The target was bacterial ribosomal RNA large subunit methyltransferase H.

Target sequence: MKLKLLAVGKIKREAFQNLADEYERRIRHFHPLEVVEIPDEKVNDRADIPKILEKEALRVEKQLKRDAYLIVLDEKGEQWSSVDLAWELGRLFQEPVSEIAFLIGGAFGIADSLKQQAKVRLSLSKLTLPHQLARVLTLEQLYRALTILKNVPYHHE

Starting minibinder: MTLEEIQEYLERAFALARAEGEDDPEYQKKVEEYDEEANEIAEAIENGDDDEDEKHLQKAAKLVVDLIILAEDFKYEQEQKKKAEAAQ

The two are predicted to dock like this:
């Protein structure tokens, strides 16, 4: 079982890269993690956004395994705490899936085709966050969830 | 993202955190502790320490994320309390 983070776009500032790298390192202490940056598209005309989203979706799909458990980050999704995420990860680790994939969209969001493929549309905040902050928040929440999962009280039998 | 932009997100994160537990003084005290850290960052930025802009950005970004998580954890705890009370 591998954890995968698919992010459409790049981190441009060292500050955010330093934070992301730190949490990636902490996560990898508990579990294998792959982070894949998906090239975003330049937007010259807002009328092109639907086509751009579909191009980004095709790139994302190439990085997904066919049996991937896809979780799409969406500010309008289900709001989960770190504890909620920990319980879901614990459940998924018992299931026959080869990867759990978190998807962070680019500046204009995520194509409807990917939202329809997702097993969960997840919100980690009510705030609309720019890509770099969303990436740091997702990584920190994933790290916190893994620490909670390791500390889940022992269940009798 | 600029220092000005991250300061705007920090203000939004504080607004979120304060609103989530407005009636809980101990929670509000935790939020106030972050406010002191935010003021220290703002003062460092105003003092024109441009050589450390990236360091200030990193601290501010971490604070935004921490405030969001504080608010979500408090919300979760309040929801668990309501469920426990309803089950009685």
């Amino acid at each position: 079982m591998k954890l995968k983070l698919l992010a459409v776009g790049k981190i441009k500032r060292e500050a955010f890269q330093n934070l992301a790298d730190e949490y990636e390192r902490r996560i990898r202490h508990f579990h294998p993690l792959e982070v894949v940056e998906i090239p975003d598209e330049k937007v010259n005309d807002r009328a092109d956004i639907p086509k751009i989203l579909e191009k980004e979706a095709l790139r994302v799909e190439k990085q997904l395994k066919r049996d991937a458990y896809l979780i799409v980050l969406d500010e309008k999704g289900e709001q989960w705490s770190s504890v909620d995420l920990a319980w879901e990860l614990g459940r998924l680790f018992q299931e026959p899936v080869s990867e759990i994939a978190f998807l962070i969209g680019g500046a204009f969001g995520i194509a409807d085709s990917l939202k329809q493929q997702a097993k969960v549309r997840l919100s980690l905040s009510k705030l609309t966050l720019p890509h770099q902050l969303a990436r740091v928040l997702t990584l920190e929440q994933l790290y916190r969830a893994l620490t909670i999962l390791k500390n889940v009280p022992y269940h009798h039998e | 993202m600029t220092l000005e932009e991250i300061q705007e997100y920090l203000e939004r994160a504080f607004a979120l955190a304060r609103a989530e537990g407005e009636d809980d003084p101990e929670y509000q005290k935790k939020v106030e502790e972050y406010d002191e850290e935010a003021n220290e960052i703002a003062e460092a930025i105003e003092n024109g320490d441009d050589d450390e802009d990236e360091k200030h950005l990193q601290k501010a970004a971490k604070l935004v994320v921490d405030l969001i998580i504080l608010a979500e954890d408090f919300k979760y705890e309040q929801e668990q309390k309501k469920k426990a009370e309803a089950a009685q």

All structures, and the effects of every change, were computed rather than measured.

The first mutant was Q80R, at a position in the binder's third helix with no lasting target contact. Its predicted interaction kept the strength of the starting design, which remained the incumbent. The arginine found no steady partner either, probably because it lay too far from the target.

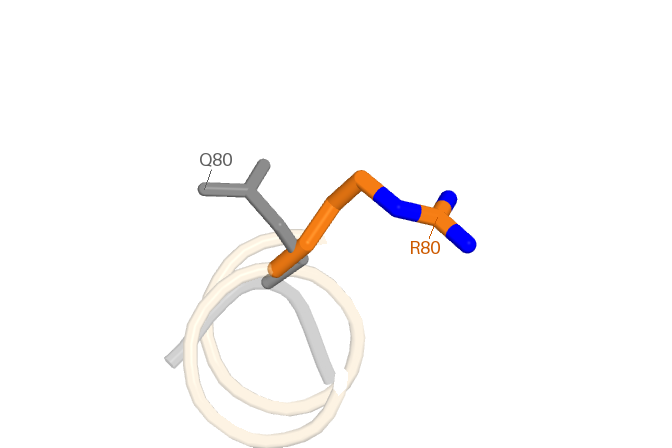
Q80R, with the old side chain gray and the new one orange; target residues, blue in close-ups, are too distant to be drawn here. In every panel, a dashed line is a polar contact in that particular model; the description keeps to bonds found in a majority of the models.

I69L changed a helix 3 residue that lay against the target's L137, E140, Q141 and R144. This mutant was predicted to bind about as well as the incumbent and was not kept. Leucine touched the same four residues, suggesting that either branching pattern suited an aliphatic side chain of this size.

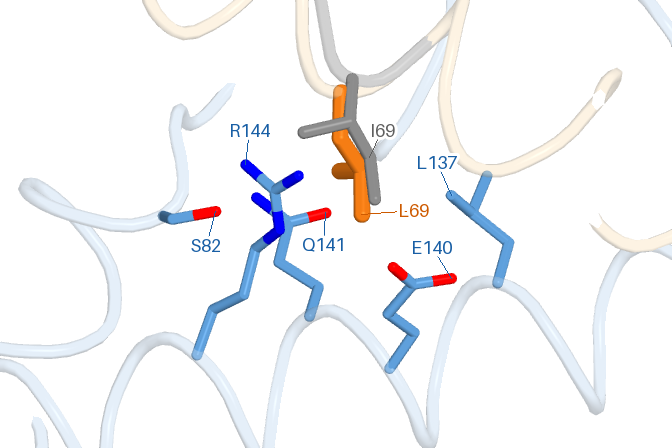
I69L beside target S82, L137, E140, Q141 and R144.

In M1K+E54K, the original M1 had rested on target F16, P130 and L133, with its backbone hydrogen-bonded to R13. E54, in helix 3, had made a salt bridge to target R13 and hydrogen bonds to the backbone of E14 and A15. The predicted outcome against the incumbent was a large loss. Both lysines only grazed the target, and although binder T2 and E5 picked up R13, binder L57 lost two of its partners. Positive charge probably suited neither the hydrophobic patch nor the neighborhood of an arginine, but the two effects could not be separated.

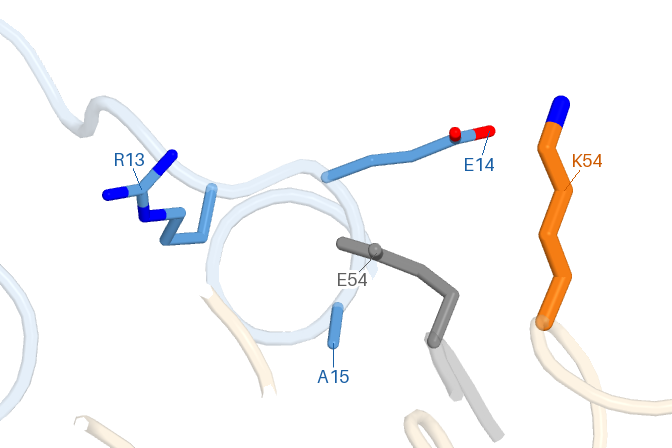
E54K beside target R13, E14 and A15.

L16R+Y76V replaced a helix 1 leucine that touched target K126 and L127, and a helix 3 tyrosine that touched target S81 and V83. The modelled interaction held its strength, and the incumbent stayed. R16 brought a like charge near K126, while V76 sat against target W80 and S81. Target R144 switched its salt bridge from binder D73 to D66, and D73 bonded to target S82, so gains and losses may have cancelled.

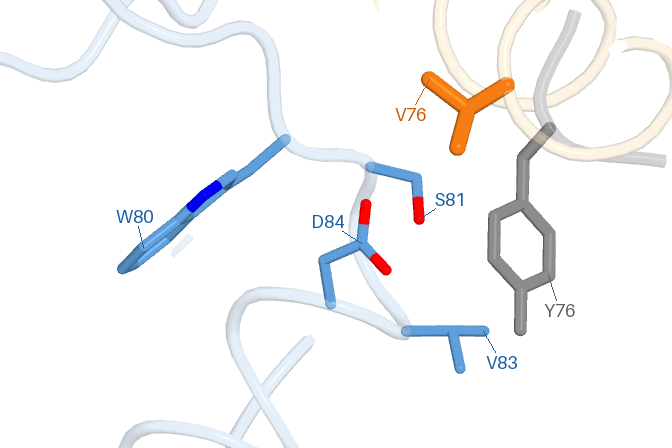
Y76V beside target W80, S81, V83 and D84.

Y9D replaced the helix 1 tyrosine that covered target L129, P130 and L133. The mutant was predicted to bind worse than the incumbent. Aspartate reached only L133, and a short, charged side chain was probably a poor substitute for a ring on this hydrophobic surface.

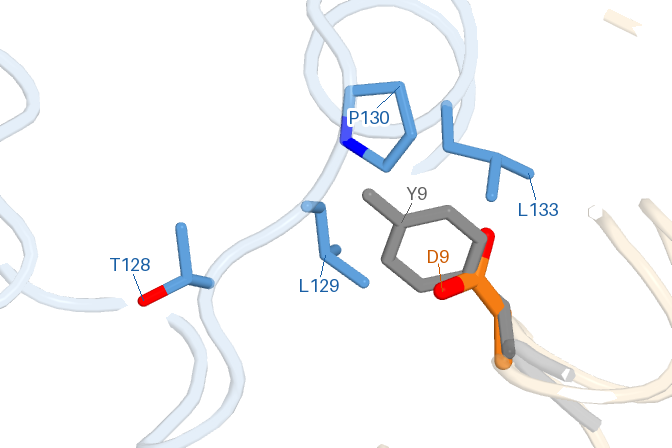
Y9D beside target T128, L129, P130 and L133.

E54L+I69L changed the glutamate that held target R13, E14 and A15, along with the isoleucine on target L137, E140, Q141 and R144. Compared with the incumbent, the computed result was a large loss. L54 still touched E14 and A15 but made no salt bridge or hydrogen bonds, and L69 no longer reached R144. Since I69L alone had been neutral, E54L was the likely cause. A carboxylate can pair with arginine and accept hydrogen bonds from the backbone at the start of a target helix, and leucine can do neither.

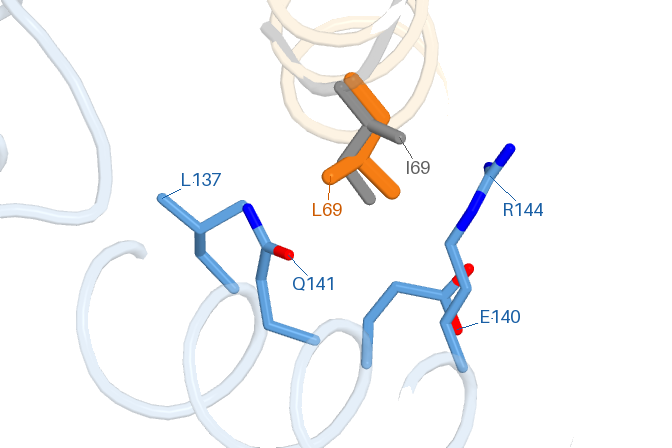
I69L, as part of E54L+I69L, beside target L137, E140, Q141 and R144.

E72N+K75E lay farther along helix 3. E72 had only brushed target Q79, S81, L124 and S125, while K75 had hydrogen-bonded to Q79 close to the positive charge of target K126. The predicted interaction gained strength, and this mutant became the incumbent. N72 hydrogen-bonded to Q79 and the backbone of target W80, and E75 kept a bond to Q79 while forming a salt bridge with K126. Binder D73 also left target R144 for S82. Turning repulsion into attraction plausibly helped, as did the new amide bonds, though neither change was tested alone.

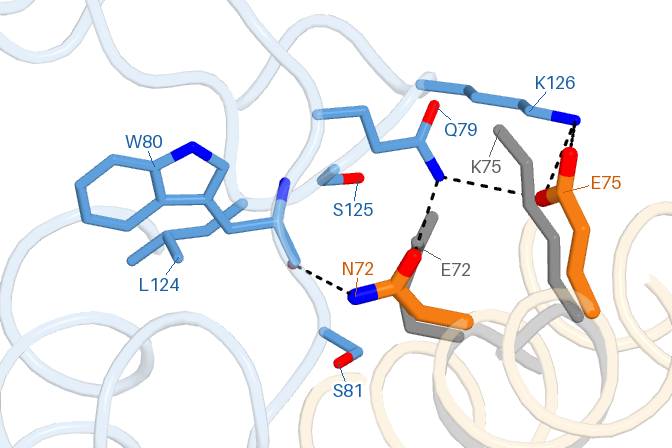
E72N+K75E beside target Q79, W80, S81, L124, S125 and K126.

Y9F+L16P, made on that new background, altered the ring on target L129, P130 and L133 and the leucine on target K126. Binding was predicted to be about the same, and neither change was kept. F9 retained the tyrosine's partners and added target L127 and T128, suggesting that the hydroxyl was dispensable. P16 had no steady contact, and binder R12, E20 and I68 each lost one with the same target loop. Broader packing by the ring may have offset a cost from proline, which tends to disturb helices.

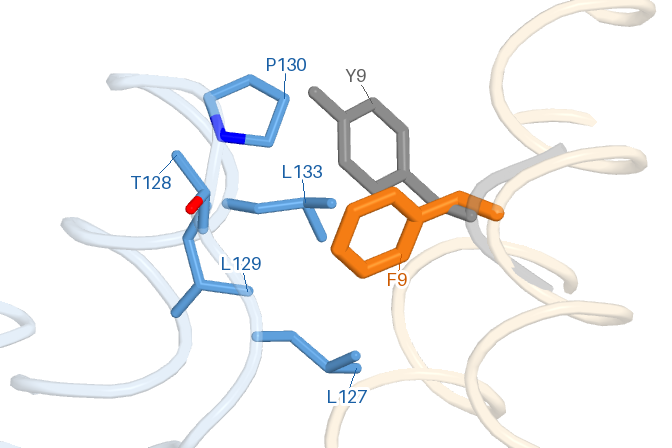
Y9F beside target L127, T128, L129, P130 and L133.

Y76N replaced a tyrosine that now lay against target S81, V83 and D84. The predicted outcome was a wash, leaving the incumbent in place. Asparagine touched only S81, so the ring's other contacts seemed to contribute little.

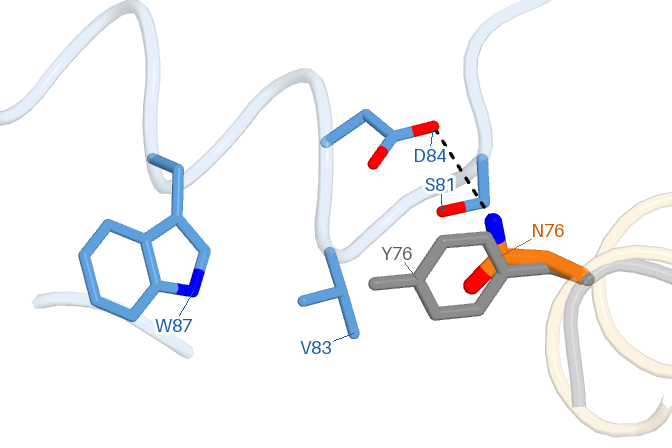
Y76N beside target S81, V83, D84 and W87.

Y9L put an aliphatic side chain in place of the ring over target L129, P130 and L133. The modelled interaction lost much of its strength against the incumbent. Leucine merely skimmed the patch, binder M1 and I6 lost L133, and binder R12 lost target L127. Taken with the aspartate and phenylalanine mutants, this suggested that the site needed the reach and flat face of an aromatic ring, beyond hydrophobicity alone.

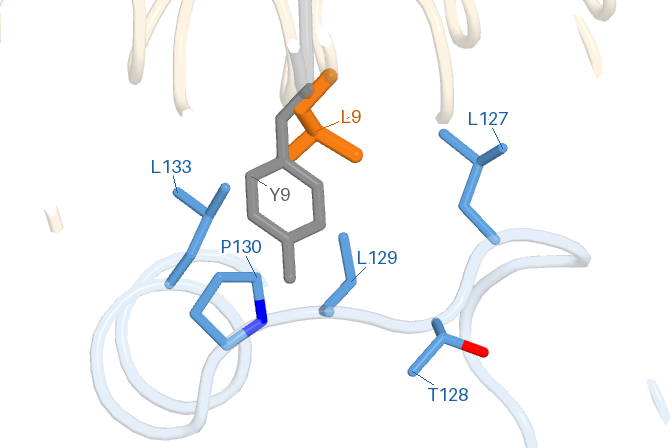
Y9L beside target L127, T128, L129, P130 and L133.

Y76W enlarged the ring that rested on target S81, V83 and D84. This mutant was expected to bind much like the incumbent and was not carried forward. Tryptophan kept S81 and V83 and hydrogen-bonded to D84. With valine, asparagine and tryptophan all appearing in neutral mutants, position 76 looked like a permissive edge of the interface.

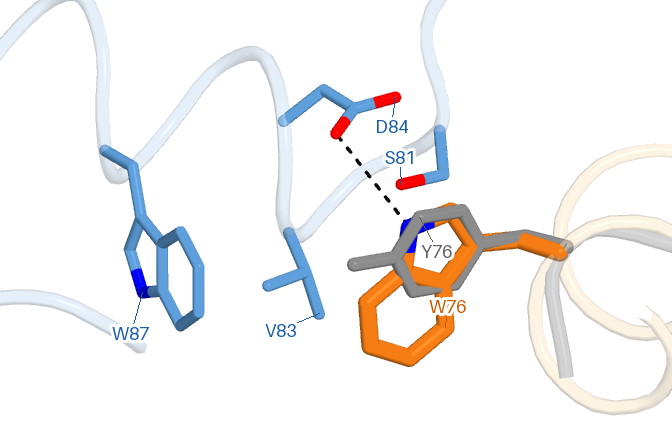
Y76W beside target S81, V83, D84 and W87.

D66H changed a helix 3 aspartate that had no steady contact in the incumbent, though it had sat near the like charge of target E140 in the starting design. The predicted outcome was a gain, and D66H joined E72N+K75E in the incumbent. Histidine lay against E140 and hydrogen-bonded to both it and target Y23. Replacing an acid with a hydrogen-bond donor beside a glutamate probably explained the gain, which came even though binder K62 neared the like charge of target R26 and binder M1 and V64 lost target L133.

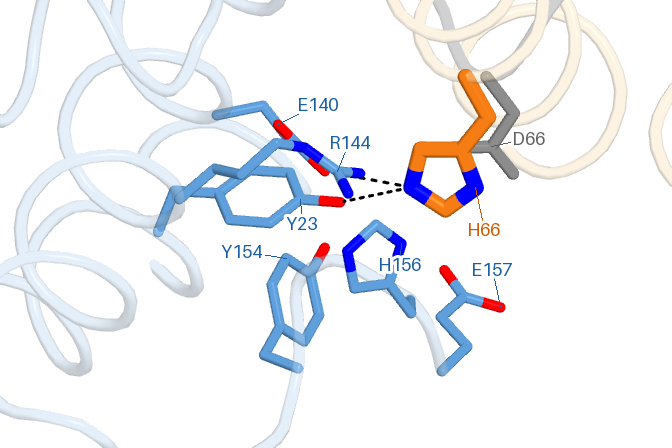
D66H beside target Y23, E140, R144, Y154, H156 and E157.

K30I+L57I changed a helix 2 lysine that scarcely reached target E157 and a helix 3 leucine set against target R13, A15 and F16. The computed interaction matched the strength of the incumbent, which was retained. I30 made no lasting contact, and I57 kept all of the leucine's partners. Apparently one change was peripheral and the other conservative enough to fit.

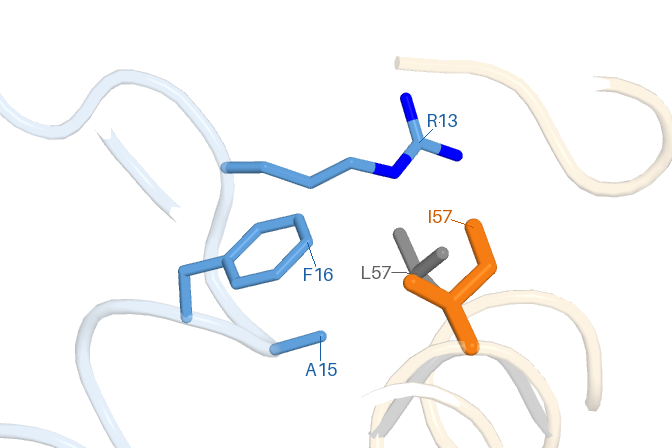
L57I beside target R13, A15 and F16.

A61K+I69W enlarged two helix 3 residues, the alanine facing target F16 and the isoleucine facing target L137, E140, Q141 and R144. The mutant was predicted to bind far worse than the incumbent. It could not be placed reliably on the target, so no new contacts could be read. Crowding in the middle of the interface was a plausible cause, from either change or both.

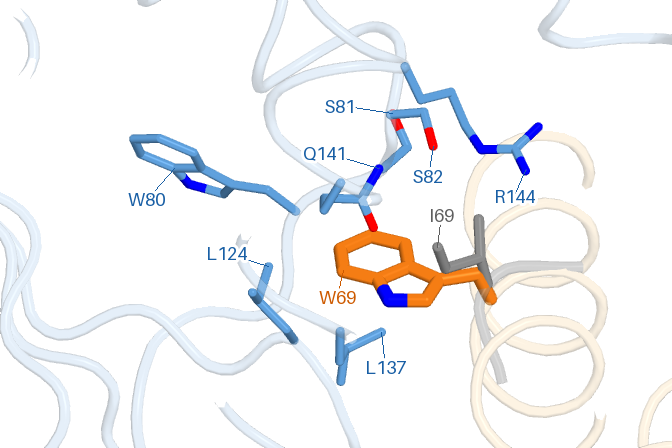
I69W, laid onto the incumbent's pose, beside target W80, S81, S82, L124, L137, Q141 and R144.

M1W+K30R replaced the methionine that touched target F16 and P130 and bonded through its backbone to R13, plus the lysine that grazed target E157. Against the incumbent, the modelled outcome was a large loss. W1 kept the methionine's contacts and added target L133, while R30 only brushed target H156, so their own contacts did not explain the result. Elsewhere, binder Y9 lost target L129 and L133, and binder L57 lost F16. The bulky indole may have displaced these neighbors, but M1W was not tested alone.

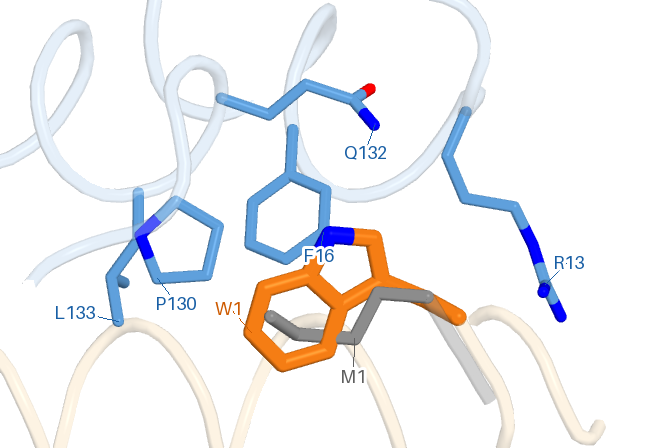
M1W beside target R13, F16, P130, Q132 and L133.

D53E lengthened a helix 3 aspartate that had no stable partner on the target. The predicted interaction fell far below the incumbent in strength. E53 formed a salt bridge with target R13, but binder M1 lost both its backbone bond to R13 and its contact with target F16. Binder I6 now touched those two residues, and binder L16 replaced R12 on target L127. The longer acid may have drawn R13 out of an arrangement worth more than the added ion pair.

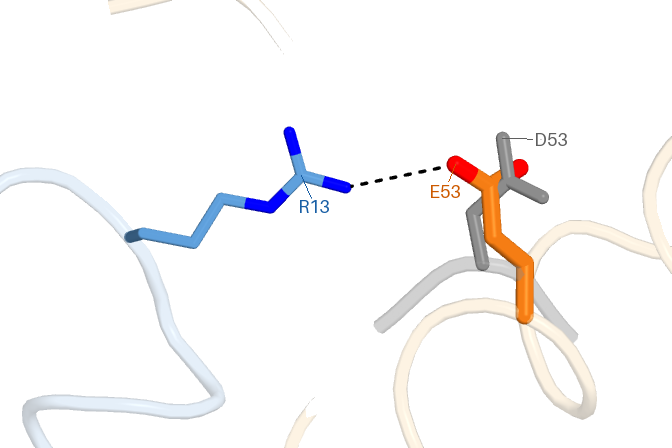
D53E beside target R13.

The best design overall was E72N+K75E+D66H, which had a confidently modelled interface and was predicted to bind better than the starting design.

Final sequence: MTLEEIQEYLERAFALARAEGEDDPEYQKKVEEYDEEANEIAEAIENGDDDEDEKHLQKAAKLVVHLIILANDFEYEQEQKKKAEAAQ

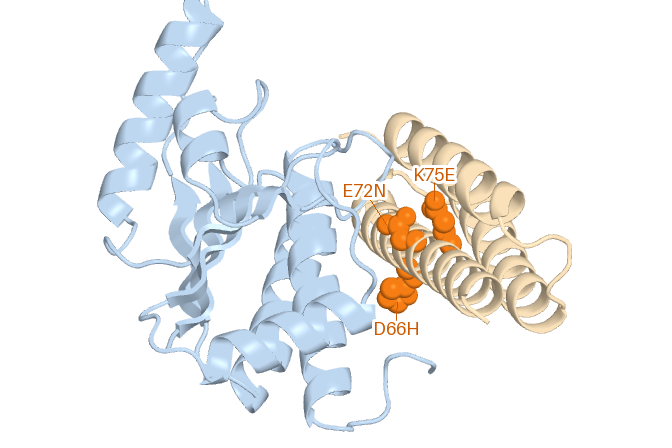
The final complex, with the target pale blue, the binder pale orange and the side chains changed by D66H, E72N and K75E as orange spheres.

The predictions favored a binder with an aromatic ring at position 9, tyrosine or probably phenylalanine, over target L129, P130 and L133. They also favored keeping M1 and E54 around target R13, with the glutamate bonded to the backbone of target E14 and A15. Along helix 3, the preferred design had a small residue at 61 and medium aliphatic residues at 57 and 69, beside the unvaried V65 and I68. Its gains came from polar matches: histidine at 66 for target Y23 and E140, and asparagine at 72 together with glutamate at 75 for target Q79 and K126. Binder positions 76 and 80 tolerated the changes tried.

The predictions disfavored losing the ring at 9, losing the acid at 54 and lengthening the acid at 53. On the less certain evidence of paired changes, they also argued against lysine or tryptophan at 1 and added bulk at 61 and 69.